# Antibody side-chain swaps against the GGA3 GAT domain

Target, the GAT domain of human ADP-ribosylation factor-binding protein GGA3 (residues unprefixed): DEEKSKLLAKLLKSKNPDDLQEANKLIKSMVKEDEARIQKVTKRLHTLEEVNNNVRLLSEMLLHYSQEDSSDGDRELMKELFDQCENKRRTLFKLASETEDNDNSLGDILQASDNLSRVINSYKTIIE

Starting antibody Fv (heavy chain H:, light chain L:, each numbered sequentially): VH: QVQLQESGPGLVKPSETLSLTCTVSGFSVSRGIWHWVRQAPGKGLEWLGVILPGALTEYNTPFTSRLTISVDTSKNQFSLKLSSVTAADTAVYYCARDRRSALGHWGQGTLVTVSS VL: EIVLTQSPDFQSVTPKEKVTITCRASQSIDDDLHWYQQKPDQSPKLLIKHASELVSGIPSRFSGSGSGTDFTLTINSLEAEDAATYYCQQYDDGDWTFGQGTKLEIK

Modelled complex:
């Protein structure tokens, strides 16, 4: 935050002990905000990785699906992966909802949404 | 500033498909979460469905077999199609933008009447 | 499905008085409850988000409170322009719903 950085610089130049105490409080606040931001980014990346992995796995199985050659075990696994992909829809809605308009990570969320939608539709077309 | 405007036919015959478009200004349709909500005359608000960029959708349960929401990024629009309409589908239809599960931007609404 | 029940359905009110509208959820929804004002022939207008966050540009006489299942919208000093229908709305796990509405009229 540029305003907080400018305020901090001004407070650190002051001879007033009250301003230096205020600078210390501001520093602690800025560190806490950075830690929260890092934690949020990490959780978002983990969530997107889970979605992309589920999509990749289901896509791979659909690519190699044959009604004649695929086993009952393969069909059951695809159903399980499809159900997991269906559950990830709501996870992406929540993640997108929590993302600010100007957040650069929105593009990654939109791409995951598109990939998820395509694999869900592919499963329905091929299997159902 | 985000602006939404509904458009489409005001009269639809029973059993046909109701088709509406929401034109988005001041914001990219591909970067938002978009809803359709309707209100029958003299009645309350009824949520219809939502679309996330990348074409992921959720629909209100009674409408899952009849409702399709889609996005056209080239026109910066999203759309609603409701098939097999009856008089019960007569309502004012609103499009709205979602942020953190709250609908902060709404279109003006467009009345659609289902009648022979 | 989560049902939102508002109370009262209708209230005739006097300007300058305090008005309270309640919204009860059939299950806990934490603070994911939002309030809208709709005047005749107009689109709904978001007033309060997440139970208690006043939207920028909304007069400070409006406030919201509550969490879990019981929520309240308060208008501390009613103005004539506040005659409208008020809706609560929630989102929980893919389930967007509105309350049935509360209509306020000025005496």
């Amino acid at each position: 935050d540029e305003e907080k950085s400018k305020l901090l610089a001004k407070l650190l130049k002051s001879k007033n002990p009250d301003d230096l105490q205020e600078a210390n409080k501001l520093i602690k606040s800025m560190v806490k905000e950075d830690e929260a931001r890092i934690q949020k980014v990490t959780k978002r990346l983990h969530t997107l990785e889970e979605v992309n992995n589920n999509v990749r796995l289901l896509s791979e199985m659909l690519l190699h699906y044959s009604q004649e050659d695929s086993s009952d075990g393969d069909r059951e696994l695809m159903k399980e992966l499809f159900d997991q992909c269906e559950n990830k829809r709501r996870t992406l809605f929540k993640l997108a909802s929590e993302t600010e308009d100007n957040d650069n990570s929105l593009g990654d969320i939109l791409q995951a949404s598109d990939n998820l939608s395509r694999v869900i539709n592919s499963y329905k077309t091929i299997i159902e | 500033q985000v602006q939404l405007q509904e458009s489409g036919p005001g009269l639809v015959k029973p059993s046909e498909t109701l088709s509406l478009t929401c034109t988005v200004s001041g914001f990219s349709v591909s970067r938002g979460i978009w809803h359709w909500v309707r209100q029958a005359p003299g009645k309350g608000l009824e949520w219809l469905g939502v679309i996330l960029p990348g074409a992921l959708t959720e629909y209100n349960t009674p409408f899952t077999s009849r409702l399709t929401i889609s996005v056209d990024t080239s026109k910066n629009q999203f759309s609603l199609k409701l098939s097999s309409v009856t008089a019960a589908d007569t309502a004012v239809y609103y499009c709205a933008r979602d942020r953190r599960s709250a609908l902060g931007h709404w279109g003006q609404g467009t009345l659609v009447t289902v009648s022979s | 499905e989560i049902v939102l029940t508002q109370s009262p359905d209708f209230q005739s009110v006097t300007p300058k008085e305090k008005v309270t509208i309640t919204c009860r959820a059939s299950q806990s929804i934490d603070d994911d409850l939002h309030w809208y004002q709709q005047k005749p022939d107009q689109s709904p207008k978001l007033l309060i988000k997440h139970a208690s966050e006043l939207v920028s540009g909304i007069p400070s006489r409006f406030s919201g409170s509550g969490s879990g299942t019981d929520f309240t919208l308060t208008i501390n000093s009613l103005e004539a322009e506040d005659a409208a229908t008020y809706y609560c709305q929630q989102y929980d796990d893919g389930d967007w719903t509105f309350g049935q509405g509360t209509k306020l009229e000025i005496k």

Every binding effect and structure described here was predicted by computation, not measured.

## 1. H:Pro53Ile + H:Arg99Asn + H:Ser101Asn

In the starting parent sequence, H:Pro53 lay against Leu110 and hydrogen-bonded to Ser113 through its backbone. H:Arg99 formed salt bridges with Glu100 and Asp101, and H:Ser101 grazed Ser97. The mutant's predicted binding was weaker, and it was dropped. It could not be placed reliably on the target, but removing a positive charge beside two acids plausibly hurt.

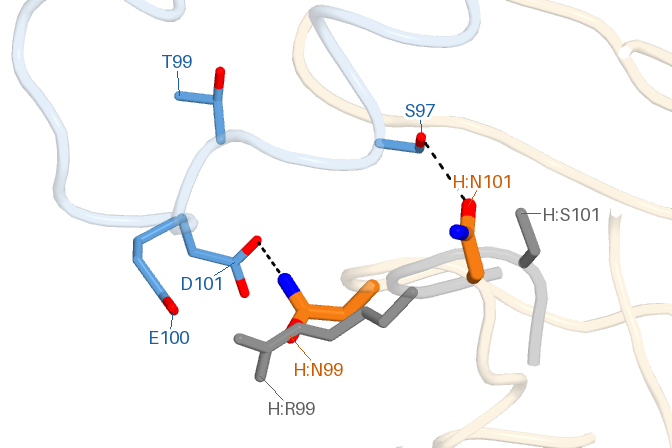
H:Arg99Asn + H:Ser101Asn near Ser97, Glu100 and Asp101, with old side chains gray, new ones orange and target residues blue. Throughout, dashed lines are the polar contacts of just the one model drawn; some don't hold up in repeat predictions, and the text doesn't count them.

## 2. H:Arg31Trp + H:Ile51Phe

H:Arg31 hydrogen-bonded to the Asp101 backbone and rested on Leu106, while H:Ile51 scarcely reached Phe93. The calculation disfavored this pair. No dependable binding geometry emerged, leaving the role of either new aromatic ring unknown.

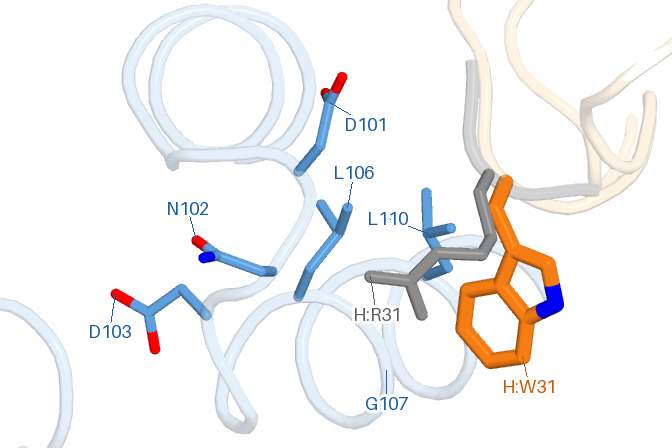
H:Arg31Trp with Asp101, Leu106 and Leu110.

## 3. H:Arg31Ile + H:Ser101Gln

These swaps again replaced the arginine touching Asp101 and Leu106 and the serine near Ser97. Predicted binding was essentially unchanged, so the parent sequence stayed. The modelled arrangement was uncertain, but the result suggested that H:31 did not strictly need arginine.

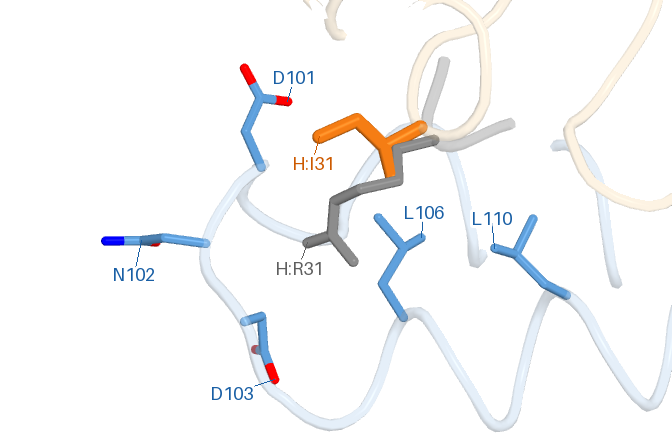
H:Arg31Ile beside Asp101, Leu106 and Leu110.

## 4. H:Pro53Gly + H:Arg100Tyr + H:Gly104Asp

H:Pro53 contacted Leu110 and Ser113, H:Arg100 only brushed Ser97, and H:Gly104 had no lasting target contact. Predicted binding was much stronger, and this mutant became the parent sequence.

In the CDR-H3 loop, H:Tyr100 hydrogen-bonded to Ser97 through its backbone, packed against Glu98 and hydrogen-bonded to Glu100. In CDR-H2, H:Gly53 hardly met Leu110, but nearby H:Ala55 gained packing against Asp114 and a backbone hydrogen bond to Ser117. H:Asp104 stayed unengaged. Tyrosine offers both a flat ring and a hydrogen-bond donor, and glycine may have let CDR-H2 settle differently, but no swap could be credited alone.

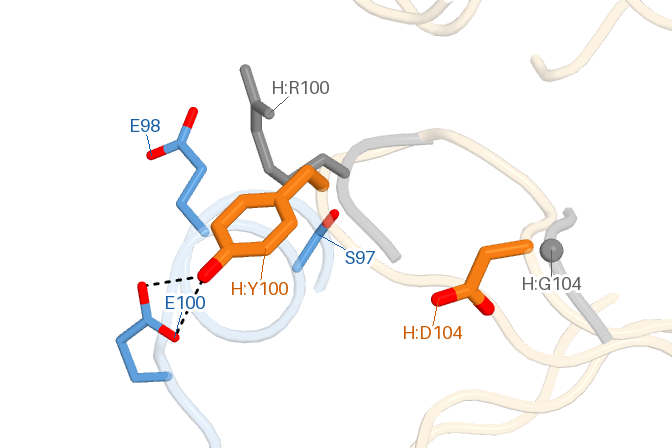
H:Arg100Tyr + H:Gly104Asp with Ser97, Glu98 and Glu100.

## 5. H:Leu56Ala + H:Thr57Tyr

H:Leu56 nestled among the helical residues Arg89, Leu92, Phe93, Ser113, Leu116 and Ser117, while H:Thr57 skimmed Arg89 and Phe93. The swaps were predicted to weaken binding. H:Tyr57 made a backbone hydrogen bond to Arg89, but H:Ala56 reached only Phe93 and Ser113. A methyl group probably could not fill the space leucine had occupied.

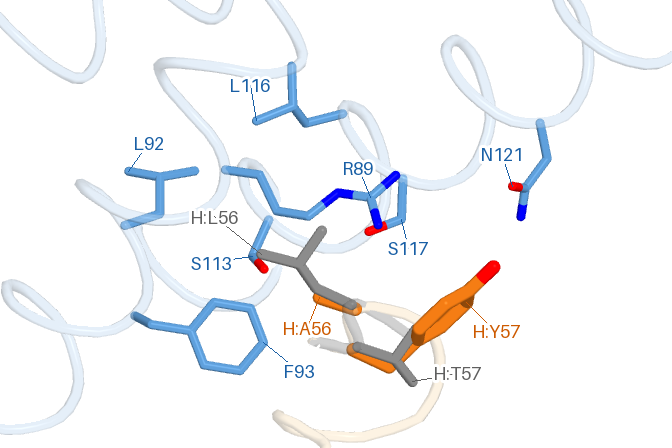
H:Leu56Ala + H:Thr57Tyr among Arg89, Leu92, Phe93, Ser113 and Leu116.

## 6. H:Arg31Asn + H:Leu52Trp + L:Gly94Trp

H:Arg31 lay against Leu106 and Leu110, and L:Gly94 grazed Arg90. H:Leu52 touched Leu92, Phe93, Ala96, Leu110 and Ser113. Predicted binding was reduced.

H:Asn31 kept Leu110, and L:Trp94 packed against Arg90 and Phe93. However, H:Trp52 met only Arg89 and Phe93, and H:Ala55 lost Asp114 and Ser117. The bulky indole at H:52 may have kept CDR-H2 from seating across both helices.

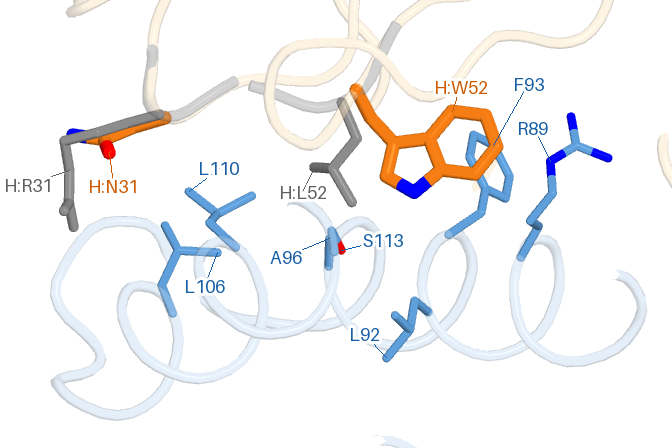
H:Leu52Trp + H:Arg31Asn with Phe93, Ala96, Leu106 and Leu110.

## 7. H:Leu52Tyr + L:Asp93Gln

This mutant replaced the same helix-spanning leucine, along with L:Asp93 at the edge of Arg90. Predicted binding was far weaker. L:Gln93 gained packing and a backbone hydrogen bond with Arg90, but H:Tyr52 retained only Phe93, and H:Ala55 again lost its partners. As with tryptophan, a large ring seemed a poor fit at H:52.

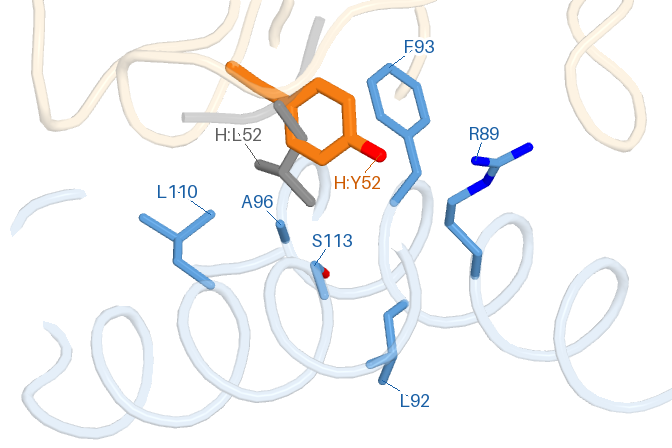
H:Leu52Tyr near Leu92, Phe93, Ala96, Leu110 and Ser113.

## 8. H:Leu56His + H:Arg97His

H:Leu56 filled its site around Leu92, Phe93 and Leu116, and H:Arg97 formed a salt bridge with Asp101. The mutant was disfavored by the calculation.

H:His56 kept Arg89 and Phe93 and hydrogen-bonded to Ser113, but lost Leu92, Leu116 and Ser117. H:His97 hardly reached Asp101. Histidine is more polar than leucine, shorter than arginine and usually neutral, so either swap could have hurt.

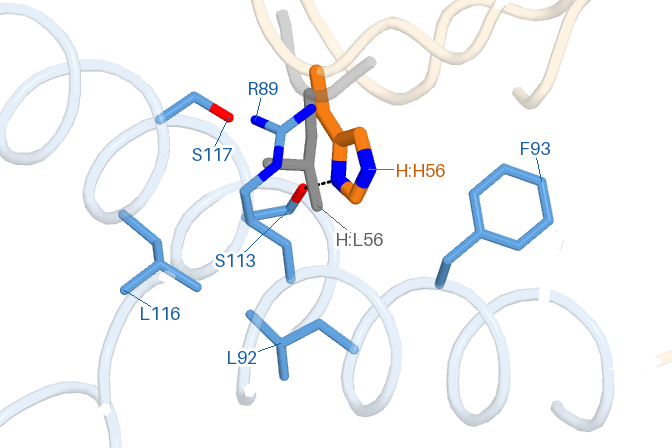
H:Leu56His among Arg89, Leu92, Phe93, Ser113 and Leu116.

## 9. H:Ser30Met + H:Asp98Ser + H:Tyr100His

H:Ser30 brushed Leu110, H:Asp98 hydrogen-bonded to Ser97, and H:Tyr100 engaged Ser97, Glu98 and Glu100. Predicted binding was sharply reduced.

H:Met30 remained peripheral, and H:Ser98 lost Ser97. H:His100 preserved the backbone bonds and Glu98 packing but not the bond to Glu100. H:Leu52 also slipped off Leu110 and Ser113. The shorter CDR-H3 side chains may have failed to reach their polar partners, loosening the wider interface.

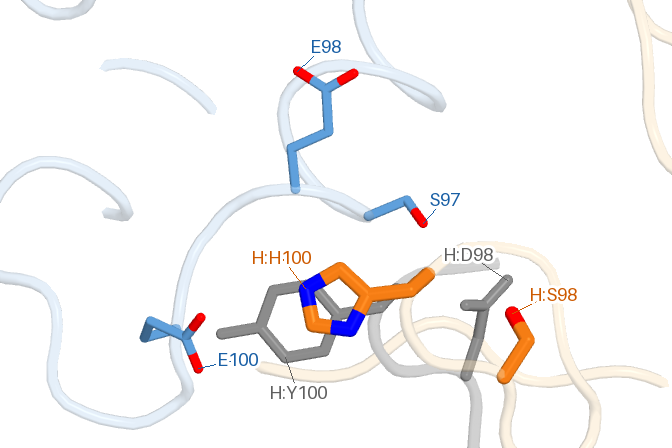
H:Tyr100His + H:Asp98Ser beside Ser97, Glu98 and Glu100.

## 10. H:Ala55Ser + L:Asp93Ser

H:Ala55 rested against Asp114 with its backbone hydrogen-bonded to Ser117, and L:Asp93 lightly touched Arg90. These swaps were predicted to strengthen binding, and both entered the parent sequence.

H:Ser55 kept the Ser117 bond and added one to Asp114, while L:Ser93 stayed marginal. A small hydroxyl donor suits a neighboring carboxylate, which probably helped even though CDR-H3 lost some backbone bonding to Ser97.

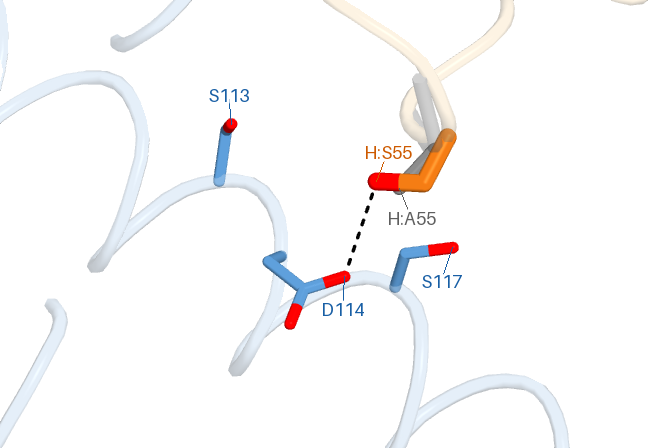
H:Ala55Ser with Ser113, Asp114 and Ser117.

## 11. H:Phe27Tyr + L:Asp95Gln

H:Phe27 leaned on Asp101, and L:Asp95 just reached Arg90. Predicted binding was slightly weaker. H:Tyr27 added a hydrogen bond to Asp101, but L:Gln95 made no persistent contact, H:Leu52 lost Leu110 and H:Thr57 lost its bond to Arg89. Gains and losses may have nearly cancelled.

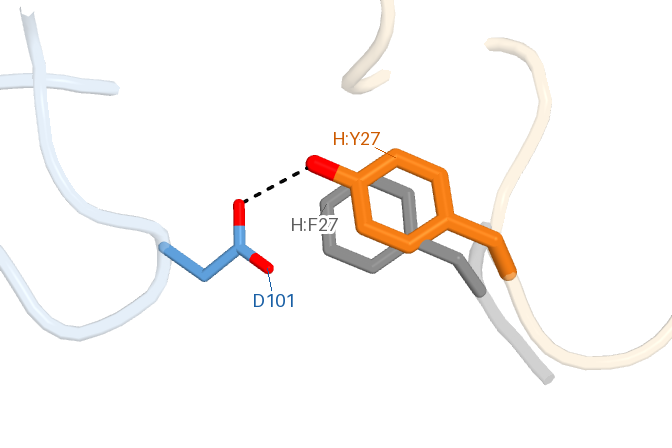
H:Phe27Tyr next to Asp101.

## 12. H:Arg31Phe + H:Tyr100Gln

H:Arg31 contacted Leu106 and the Asp101 backbone, while H:Tyr100 held Ser97, Glu98 and Glu100. The calculation disfavored the mutant.

H:Phe31 lay against Leu106 and Leu110. H:Gln100 hydrogen-bonded to Ser97 and the Glu98 backbone, but lacked tyrosine's packing and its bond to Glu100. The H:Arg99 salt bridge to Glu100 also disappeared. Like histidine, glutamine may have lacked the reach needed at H:100.

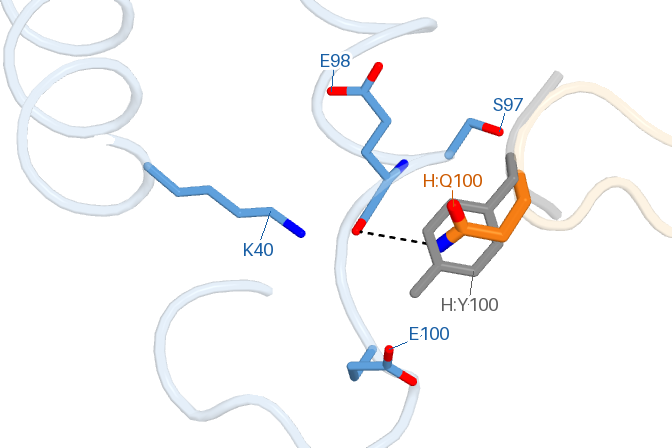
H:Tyr100Gln near Ser97, Glu98 and Glu100.

## 13. H:Leu52Ile + H:Leu56Met

Both leucines touched Phe93 and Ser113. H:Leu52 also met Ala96 and Leu110, and H:Leu56 met Arg89, Leu92 and Ser117. The pair of swaps was predicted to weaken binding. H:Ile52 lost Ser113, and H:Met56 lost Leu92 and Ser117. Because both replacements were hydrophobic, side-chain shape probably mattered as well.

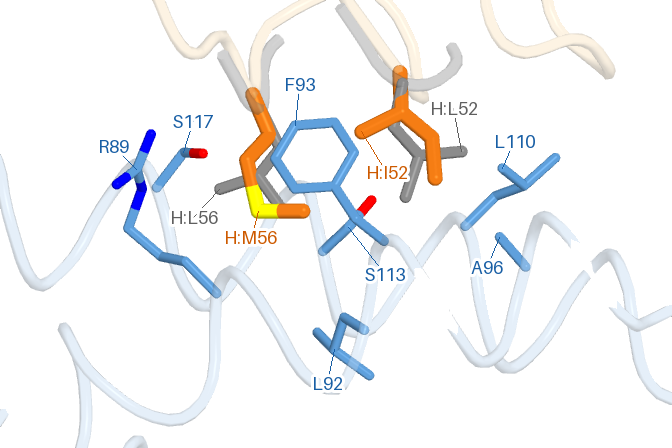
H:Leu52Ile + H:Leu56Met with Leu92, Phe93, Ser113 and Ser117.

## 14. H:Phe27Tyr + H:Arg97Tyr + L:Gly94Glu

H:Phe27 packed against Asp101, H:Arg97 paired with its charge, and the L:Gly94 backbone hydrogen-bonded to Arg90. Predicted binding was about the same, and the parent sequence was retained.

The new residues touched the target faintly at most, although H:Arg31 gained Asn102 and H:Glu58 formed a salt bridge with Arg89. The contacts did not clearly explain why the losses were tolerated.

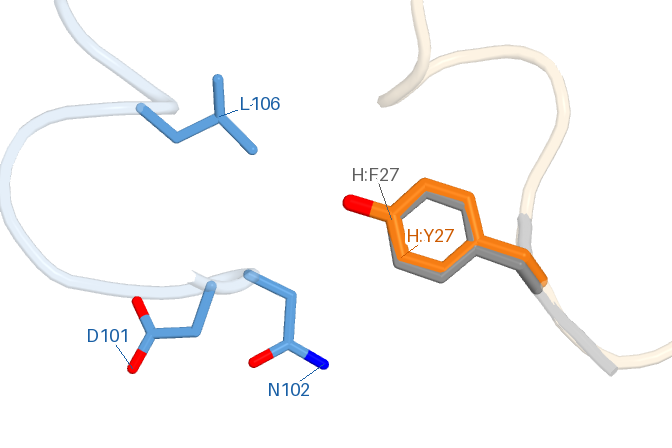
H:Phe27Tyr with Asp101, Asn102 and Leu106.

## 15. H:Glu58Asp + H:Asp98Glu

H:Glu58 lay against Arg89, Arg90 and Phe93 and formed a salt bridge with Arg90. In this parent sequence, H:Asp98 only grazed Ser97. Predicted binding was slightly improved, and both swaps were carried forward.

H:Asp58 kept the salt bridge, H:Glu98 hydrogen-bonded to Ser97, and H:Tyr100 and H:Ser101 regained backbone bonds to that serine. Glutamate's extra reach may have steadied the loop, perhaps partly offset by a lost salt bridge between L:Asp32 and Lys94.

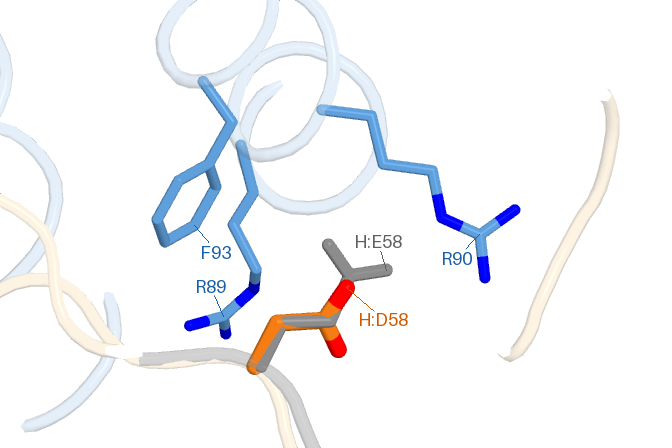
H:Glu58Asp beside Arg89, Arg90 and Phe93.

## 16. H:Ser55Ala + H:Glu98Asp + L:Asp30Ser

H:Ser55 hydrogen-bonded to Asp114 and Ser117, and H:Glu98 to Ser97, while L:Asp30 had no regular target partner. Predicted binding was weaker, and the mutant was dropped.

H:Ala55 kept only the backbone bond to Ser117, H:Asp98 scarcely reached Ser97, and L:Ser30 stayed unengaged. Reversing two accepted swaps removed the bonds they had brought, supporting their value without separating their effects.

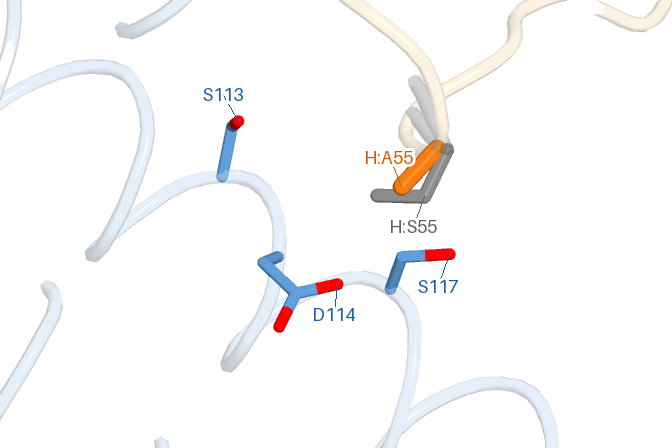
H:Ser55Ala near Ser113, Asp114 and Ser117.

## The final design

Mutant 15 was the best overall, with much stronger predicted binding than the start and a confidently modelled interface. It carried H:Pro53Gly + H:Ala55Ser + H:Glu58Asp + H:Asp98Glu + H:Arg100Tyr + H:Gly104Asp + L:Asp93Ser.

Final sequence: VH: QVQLQESGPGLVKPSETLSLTCTVSGFSVSRGIWHWVRQAPGKGLEWLGVILGGSLTDYNTPFTSRLTISVDTSKNQFSLKLSSVTAADTAVYYCARERYSALDHWGQGTLVTVSS VL: EIVLTQSPDFQSVTPKEKVTITCRASQSIDDDLHWYQQKPDQSPKLLIKHASELVSGIPSRFSGSGSGTDFTLTINSLEAEDAATYYCQQYDSGDWTFGQGTKLEIK

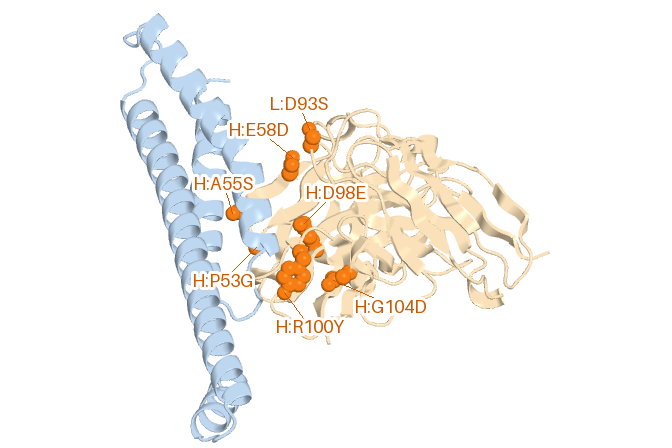
The final complex, with the target pale blue, the binder pale orange and side chains that differ from the start as orange spheres.

## What this target wants from a binder

On the helical surface around Phe93, the predictions favored leucine at both H:52 and H:56. Around that core, they favored serine at H:55 for Asp114, and every parent sequence had an acid at H:58 facing Arg90. In CDR-H3, they favored tyrosine at H:100, spanning Ser97, Glu98 and Glu100, and an acid at H:98 able to reach Ser97. H:Gly53 and H:Asp104 accompanied H:Tyr100 in the largest predicted gain, though their shares were unresolved.

H:Arg97 and H:Arg99 complemented the acidic loop at Asp101, although one mutant lost H:Arg97 without a net predicted penalty. Extra light-chain contacts with Arg90 did not rescue mutants with a disturbed core.

The calculation disfavored mutants with aromatics or isoleucine at H:52, with alanine, histidine or methionine at H:56, and with histidine or glutamine at H:100. Because every mutant combined swaps, the preferences that recurred were the best supported.